# Designing a minibinder against an actinobacterial CBS domain-containing protein

The target is a CBS domain-containing protein from Actinomycetota: MARWGGWARASDGLPGDVQVRDVMTPAPETVTLDAPLTAVARLMAEKNIGDVIVVEPGTERVAGIVTDRDIAIRAVAEGRNPDTTTVEEIFSRDLVAAGPADSVRRVIDLMEDLKVRRLPVVEADRAVGIVSLGDLAVETNVGSAIAEISAAAPDR

The starting binder is a 91-residue minibinder: DSLIQVLHRIFRRFLREDIDEYRERFERMRERGELDPEELRRLAERFEHLADRAERAAEAIREEDPDAAEEYLELREEALENARAARRLLQ

Modelled complex:
């Protein structure tokens, strides 16, 4: 319910315990396993993104992730027709994701360690959001909320 | 380090890496003499995008860490110089 910038409290947990749900972008882009690669590439271009969460058809259950690198290497380099090749044939089941209750600090450390700039946010096998390091850095309301949590520490 | 200091240190590293990658691509284009206008335009736009992100991040951190903000502005200027160099070759 509460909005960024005015709600996050240091007392919700440890110092720096801003939760991923407080900073994530909800309603992430997804594609289904049966989507043709042309549709995925078009979505990537339209949204200026390099990866898309993959879900099962007819549900929103997360199956994995597909990247522009996956398409380039596993389809284009192998001469596969992107109009008839589906996501299921080339996606990655090994999805690294955050939970909405994870601390933002843990997520930022994970991004550094894995050298990734975006992480899907998954709850109960559902894609509930996306967290992006660059968006966190450029959004002033996020920086203000993080600063307010630090400043709320006792003055003694 | 505070959370916001860690965030901006990592993001500055990513910006540096992207600027370096695009600069090296631009240098290779010039060395080969293959100056396709569409590729040059796309490259300039990528540098301009990185500059915009650096500027907005500088604004976001300025009050908390003015030195970090200044580092972002240096990255911005470097990206813009490369963008201008690429656009000059389009003329």
């Amino acid at each position: 319910m509460a909005r960024w910038g005015g709600w996050a409290r240091a007392s919700d947990g440890l110092p720096g315990d801003v939760q991923v749900r407080d900073v994530m972008t909800p309603a992430p882009e997804t594609v289904t396993l049966d989507a043709p690669l042309t549709a995925v590439a078009r979505l990537m271009a339209e949204k200026n993104i390099g990866d898309v969460i993959v879900v099962e058809p007819g549900t929103e259950r997360v199956a994995g992730i597909v990247t522009d690198r996956d398409i380039a290497i596993r389809a284009v380099a192998e001469g596969r027709n992107p109009d008839t090749t589906t996501v299921e044939e080339i996606f990655s089941r090994d999805l690294v994701a955050a939970g909405p209750a994870d601390s933002v600090r843990r997520v930022i450390d994970l991004m550094e360690d894995l050298k990734v700039r975006r992480l899907p946010v998954v709850e109960a096998d559902r894609a509930v959001g996306i967290v992006s390091l660059g968006d966190l850095a450029v959004e002033t309301n996020v920086g203000s909320a993080i600063a307010e949590i630090s400043a709320a520490a006792p003055d003694r | 380090d505070s959370l916001i200091q860690v965030l901006h240190r990592i993001f500055r590293r990513f910006l540096r890496e992207d600027i370096d990658e695009y600069r090296e691509r631009f240098e290779r284009m010039r060395e080969r003499g293959e100056l396709d206008p569409e590729e040059l335009r796309r490259l300039a736009e990528r540098f301009e995008h990185l500059a915009d992100r650096a500027e907005r991040a500088a604004e976001a951190i300025r009050e908390e860490d003015p030195d970090a903000a200044e580092e972002y502005l240096e990255l911005r200027e470097e990206a813009l110089e490369n963008a201008r160099a690429a656009r000059r070759l389009l003329q």

Everything reported here, structures and binding effects alike, is computed; nothing has been measured.

## 1. A60R

The reference here is the starting design. Its Ala60, on the binder's second helix, makes only slight contact with the target's Ala137, Val138 and Thr140. The mutation replaces this small side chain with a long, charged one.

Predicted affinity rises, and A60R is carried into the reference. Arg60 now lies against the target's Val138 and Thr140 and hydrogen-bonds to Thr140. The likely reason is reach: arginine offers both length and polar groups where alanine has neither.

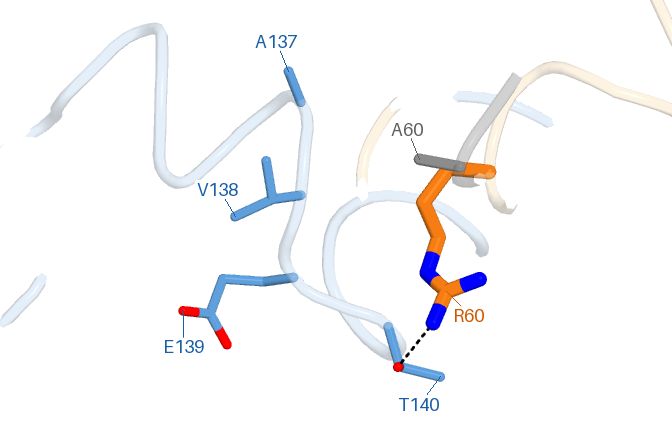
A60R, with the old side chain in gray, the new one in orange and the target's Ala137, Val138, Glu139 and Thr140 in blue. Dashes in these pictures mark polar contacts in a single prediction; the text follows the consensus of the predictions, so the two can differ.

## 2. D18E

Asp18, on the binder's first helix, forms a salt bridge with the target's Arg117. The mutation keeps the negative charge and lengthens the side chain.

Predicted affinity falls sharply, so the reference stays as it was. Glu18 still pairs with Arg117, but the binder's neighboring Glu17 loses its own salt bridge to that residue, and the binder's Arg46 loses a hydrogen bond to the target's Asn48. The longer acid may crowd its neighbor, though these losses look small beside the size of the fall.

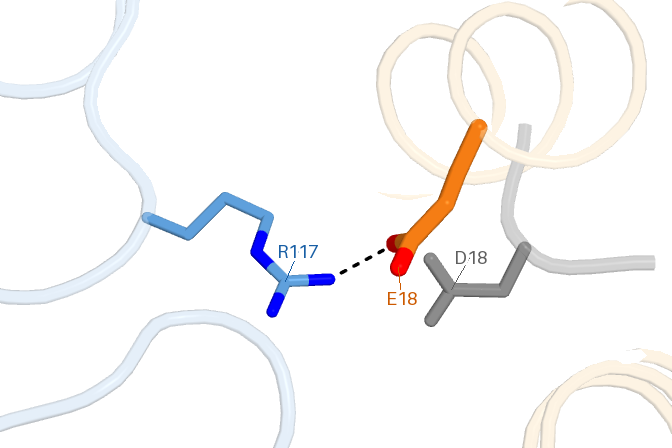
D18E beside the target's Arg117.

## 3. H8A and R46Y

This mutant carries two mutations. His8, on the first helix, rests against the target's Ala137; Arg46, on the second, hydrogen-bonds to the target's Asn48. Alanine shortens the first side chain, and tyrosine swaps the second's charge for an aromatic ring.

Predicted affinity drops a long way, and neither mutation is kept. The model no longer places the binder on the target with confidence, so there are no new contacts to read. Both original contacts are at risk, and the pair cannot be separated.

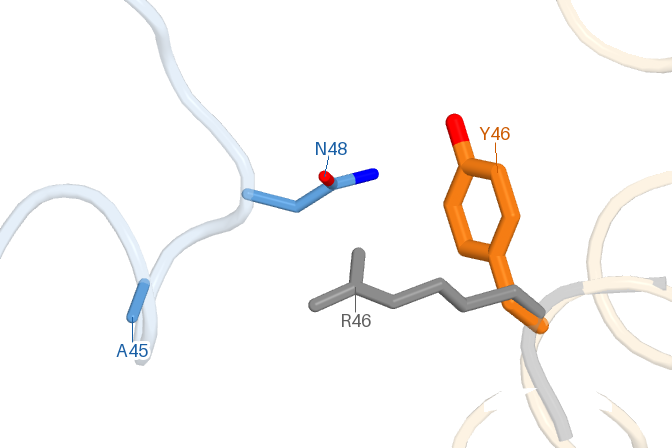
R46Y laid onto the earlier design's pose, with the target's Ala45 and Asn48.

## 4. F11Y

Phe11, on the first helix, sits among the target's Leu133, Gly134, Ala137 and Val138. Tyrosine keeps the aromatic ring and adds a hydroxyl group.

Predicted affinity is essentially unchanged, and the reference keeps Phe11. Tyr11 still touches Leu133, Gly134 and Ala137 but not Val138, which the binder's Arg53 and Arg60 now contact instead. The shared ring probably explains why so little changes.

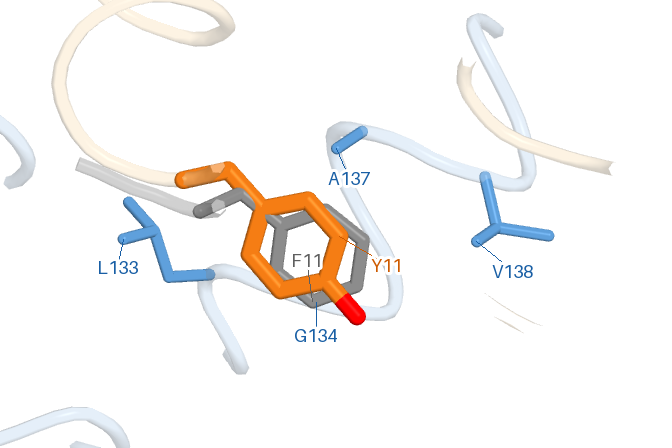
F11Y among the target's Leu133, Gly134, Ala137 and Val138.

## 5. I4N and R56M

Ile4, near the start of the first helix, lies against the target's Ile146, Ala147 and Ser150, and its backbone hydrogen-bonds to Ser150. Arg56, on the second helix, lies along the target's Val138. The mutant makes position 4 polar and position 56 uncharged.

Predicted affinity falls, and both mutations are dropped. Asn4 has only light contact with the target's Val142 and Gly143, while Met56 stays on Val138. A polar side chain is probably a poorer match for the nonpolar surface near position 4, but the two mutations were not tested apart.

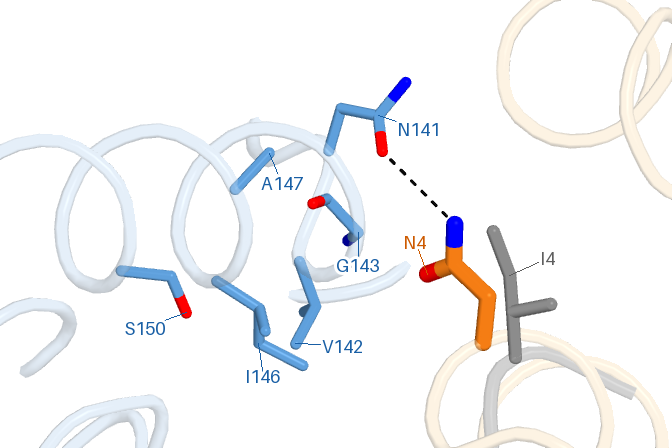
I4N near the target's Asn141, Val142, Gly143, Ile146, Ala147 and Ser150.

## 6. R53P

Arg53, on the second helix, rests on the target's Gly134. The mutation puts a proline in the middle of that helix.

Predicted affinity falls steeply, and Arg53 stays in the reference. Pro53 merely grazes the target's Val138. Elsewhere, the binder's Arg9 loses its salt bridge with the target's Glu112, and Arg46 its hydrogen bond to Asn48. Proline disfavors helical structure, so the damage probably spreads beyond one side chain.

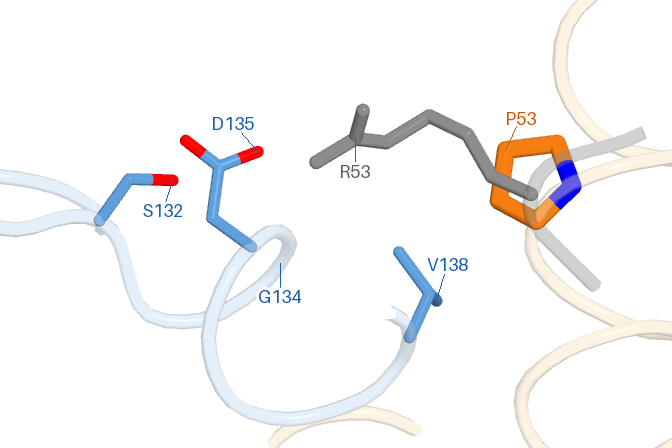
R53P near the target's Ser132, Gly134, Asp135 and Val138.

## 7. R60N

Arg60, carried forward from the first mutant, contacts the target's Val138 and Thr140 and hydrogen-bonds to Thr140. Asparagine is shorter and uncharged, but still polar.

Predicted affinity barely moves, and the reference keeps Arg60. The side chain of Asn60 hydrogen-bonds to the target's backbone at Ala137, Val138 and Glu139, and the binder's Ala57 now rests on Ala137. The new hydrogen bonds may make up for the lost reach.

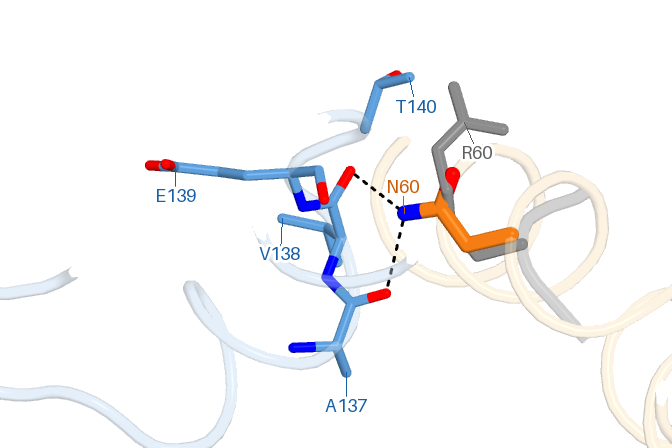
R60N beside the target's Ala137, Val138, Glu139 and Thr140.

## 8. V6R and F14Y

Both mutations lie on the first helix. Val6 only brushes the target's Ile108 and Glu112, and arginine would give it length and a positive charge. Phe14 sits against the target's Val116, Arg117 and Leu133, and tyrosine would add a hydroxyl to its ring.

Predicted affinity rises, and both mutations join the reference. Arg6 forms salt bridges with the target's Asp109 and Glu112. Tyr14 holds on to Arg117 and Leu133 but gives up Val116. Opposite charges meeting at position 6 are a plausible source of the gain, although the share of each mutation is unknown.

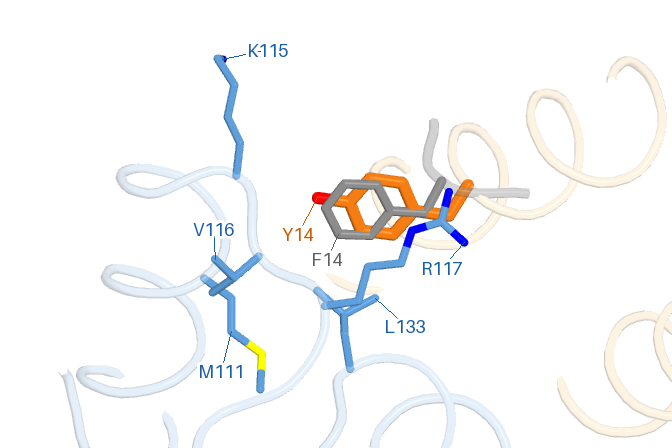
F14Y near the target's Met111, Lys115, Val116, Arg117 and Leu133.

## 9. L3Q and H8W

Leu3, at the start of the first helix, nestles among the target's Arg105, Ile108, Ile146 and Ile149, and its backbone hydrogen-bonds to Ser150. His8 rests on the target's Ala137. The mutant has a polar glutamine at position 3 and a bulky tryptophan at position 8.

Predicted affinity falls sharply, and the reference does not change. The binder's placement becomes uncertain, leaving no reliable new contacts. Glutamine is poorly suited to a largely nonpolar setting and tryptophan may be too large for its site, but the result does not say which matters more.

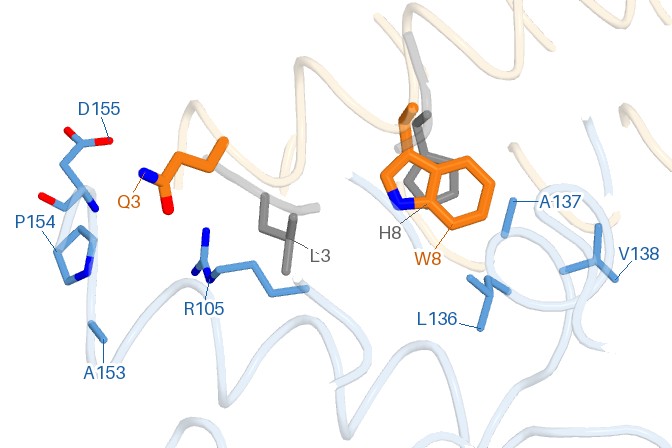
L3Q and H8W laid onto the earlier design's pose, with the target's Arg105, Leu136, Ala137, Val138, Ala153, Pro154 and Asp155.

## 10. Y72L

Tyr72, on the binder's third helix, makes a faint contact with the target's Ala137. Leucine is nonpolar too, but lacks the aromatic ring and the hydroxyl.

Predicted affinity falls far, and Tyr72 remains. Leu72 has no lasting contact with the target, while the side chain of the binder's His8 gains a hydrogen bond to the backbone of Ala137. So slight a lost contact does not explain so large an effect.

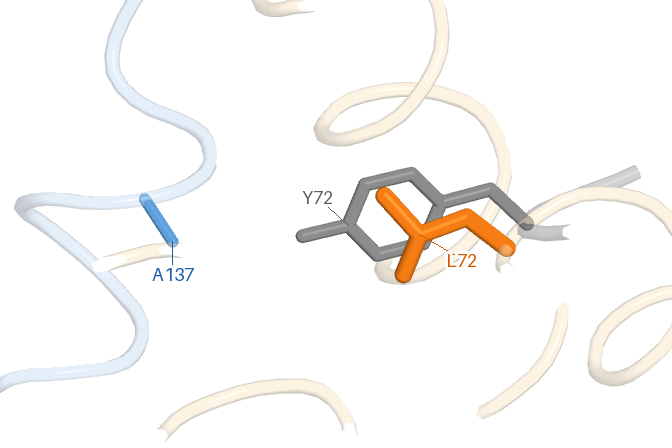
Y72L near the target's Ala137.

## 11. L7P

Leu7, on the first helix, is surrounded by the target's Ile108, Leu133, Leu136, Ala137 and Ile146. Proline is smaller and fits poorly within a helix.

The mutant's predicted affinity is far below the reference's, so Leu7 is retained. The model finds no dependable placement for the binder. Losing nonpolar bulk and disturbing the helix could both contribute.

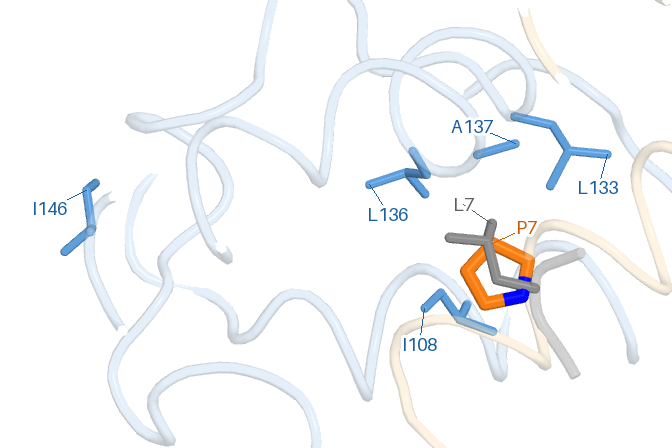
L7P among the target's Ile108, Leu133, Leu136, Ala137 and Ile146.

## 12. R6H and Y72F

Arg6, now part of the reference, forms salt bridges with the target's Asp109 and Glu112. Tyr72 lightly touches Ala137. Histidine shortens the first side chain and weakens its positive charge; phenylalanine removes only the hydroxyl from the second.

Predicted affinity falls sharply, and both original residues stay. The modelled complex is no longer confident, so the fate of each contact cannot be read. Histidine is probably a weaker partner for two acids, but the role of Y72F remains open.

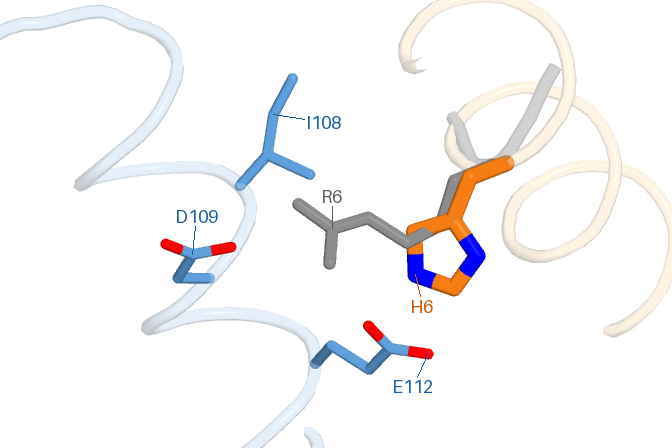
R6H laid onto the earlier design's pose, with the target's Ile108, Asp109 and Glu112.

## 13. I10A and R60H

Ile10, on the first helix, lies against the target's Glu112 and Leu133. Arg60 contacts Val138 and Thr140, with a hydrogen bond to Thr140. The mutant trims position 10 to alanine and places histidine at position 60.

Predicted affinity stays about level, and neither mutation is adopted. Ala10 keeps only Leu133. The side chain of His60 hydrogen-bonds to the target's backbone at Val138 and Thr140 and also touches Glu139. The binder's Ser2 gains a hydrogen bond to Ser150, and its Ala57 a contact with Ala137. These gains may offset the smaller side chain at position 10.

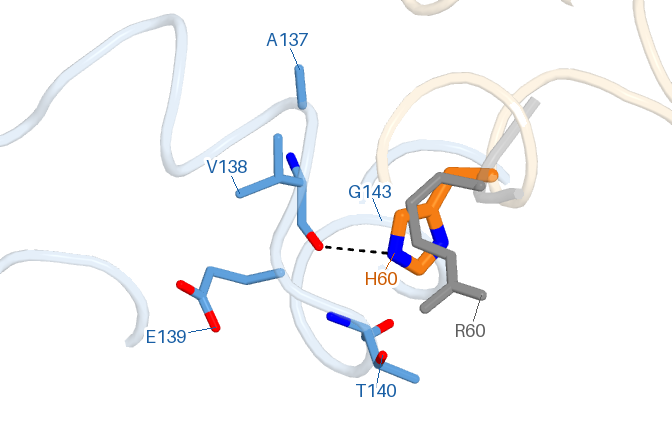
R60H near the target's Ala137, Val138, Glu139, Thr140 and Gly143.

## 14. I4S and E17Q

Ile4 lies on the target's Ile146 and Ala147, with a backbone hydrogen bond to Ser150. Glu17 forms a salt bridge with the target's Arg117. Serine makes position 4 small and polar, and glutamine removes the charge at position 17.

Predicted affinity shows no clear change, and the reference stands. Ser4 just reaches Gly143, and Gln17 has only a weak contact with Arg117. The binder's Leu3 and Leu7 both gain contact with the target's Val142, and Arg53 with Val138, which may compensate.

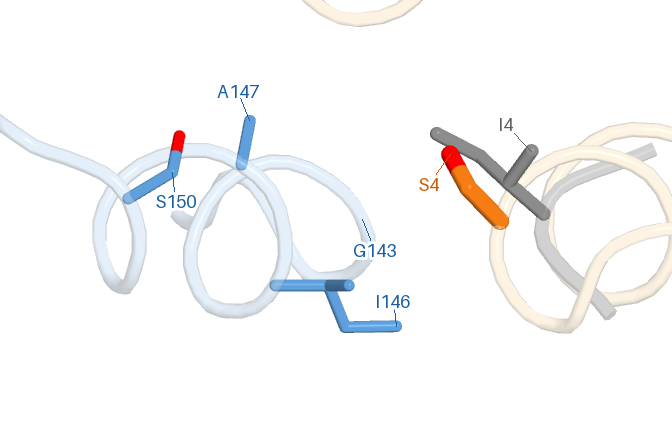
I4S near the target's Gly143, Ile146, Ala147 and Ser150.

## 15. A57E

Ala57, on the second helix, lightly touches the target's Ala137 and Val138. Glutamate is larger and negatively charged.

Predicted affinity falls sharply, and Ala57 is kept. The model loses confidence in how the binder sits. A bulky charge facing two nonpolar residues is the likely problem.

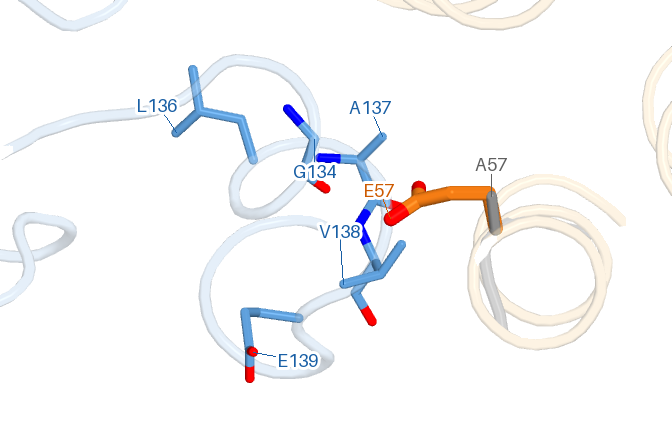
A57E laid onto the earlier design's pose, with the target's Gly134, Leu136, Ala137, Val138 and Glu139.

## 16. F11D and R53K

Phe11 sits among the target's Leu133, Gly134, Ala137 and Val138. Arg53 rests on Gly134, hydrogen-bonds to its backbone and forms a salt bridge with Asp135. The mutant replaces the aromatic ring with an acid and the arginine with another positive residue, lysine.

Predicted affinity falls, and both mutations are discarded. Asp11 keeps Leu133 and Ala137 only, and Lys53 keeps Gly134 but not the salt bridge. Tyr14 trades its contact with Leu133 for a hydrogen bond to the backbone of Lys115. An acid suits this nonpolar patch poorly, though R53K may share in the loss.

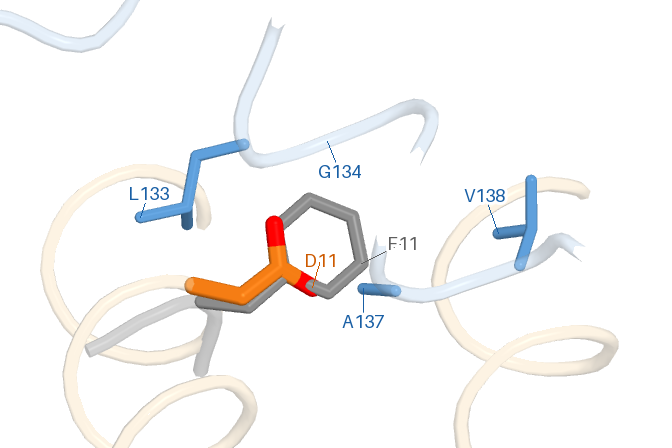
F11D among the target's Leu133, Gly134, Ala137 and Val138.

## 17. I4L and I10M

Ile4 contacts the target's Ile146 and Ala147 and has its backbone hydrogen bond to Ser150; Ile10 contacts Glu112 and Leu133. Both replacements are nonpolar but differently shaped.

Predicted affinity rises, and both mutations enter the reference. Leu4 and Met10 keep their predecessors' side-chain neighbors, although the backbone hydrogen bond at position 4 is gone. The binder's Ser2 now hydrogen-bonds to Ser150, and Leu3 touches it too. A better nonpolar fit is plausible, but the mutations are not separated.

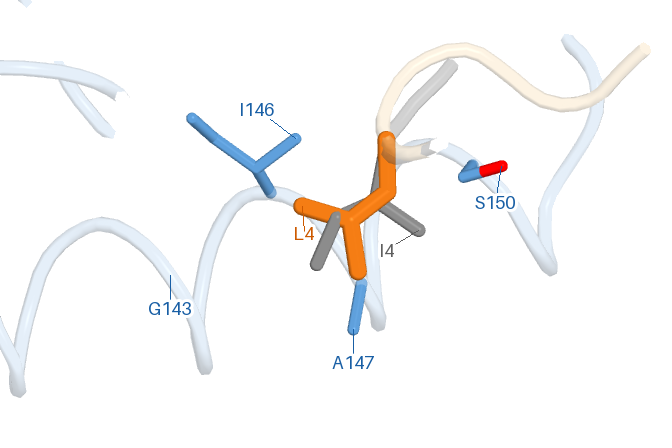
I4L near the target's Gly143, Ile146, Ala147 and Ser150.

## 18. L7E

Leu7 lies against the target's Ile108, Leu133, Leu136 and Ala137. Glutamate puts a negative charge in its place.

Predicted affinity falls steeply, and Leu7 stays. No trustworthy placement of the binder emerges. Burying a charge among nonpolar side chains is costly, which probably accounts for the result.

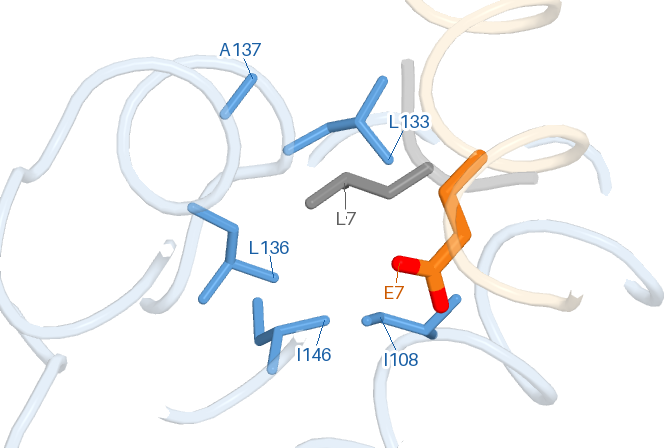
L7E laid onto the earlier design's pose, with the target's Ile108, Leu133, Leu136, Ala137 and Ile146.

## The final design

The best design is the reference after I4L and I10M. It carries V6R, F14Y and A60R as well, and its predicted affinity is far above that of the starting binder.

The final sequence is: DSLLQRLHRMFRRYLREDIDEYRERFERMRERGELDPEELRRLAERFEHLADRAERAAERIREEDPDAAEEYLELREEALENARAARRLLQ

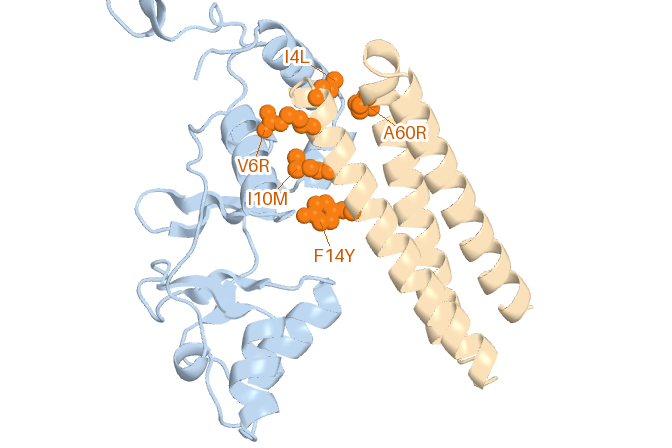
The whole final complex, with the target in pale blue, the binder in pale orange and the side chains that differ from the start as orange spheres.

## What this target wants from a binder

The predictions favor a nonpolar first helix set against the target's Ile108, Leu133, Leu136, Ala137 and Ile146. Leu7 is the clearest requirement: proline and glutamate each fail there alone. Leu3 probably matters too, though it was changed only together with His8. Position 4 seems to prefer leucine, but serine was tolerated alongside E17Q. Position 11 accepts phenylalanine or tyrosine, and aspartate looks unfavorable.

Charge belongs at the edges. Arg6 faces the target's Asp109 and Glu112, and Asp18 faces Arg117, where even the longer glutamate is predicted to hurt. Glu17 appears less critical.

On the second helix, the predictions favor arginine at position 53, a small residue at 57 and a polar side chain at 60, where arginine improves on alanine and asparagine does about as well. Tyr72 is best left alone, for reasons the contacts do not reveal.

Above all, the predictions advise against proline within the first two helices and against acids facing the nonpolar patch.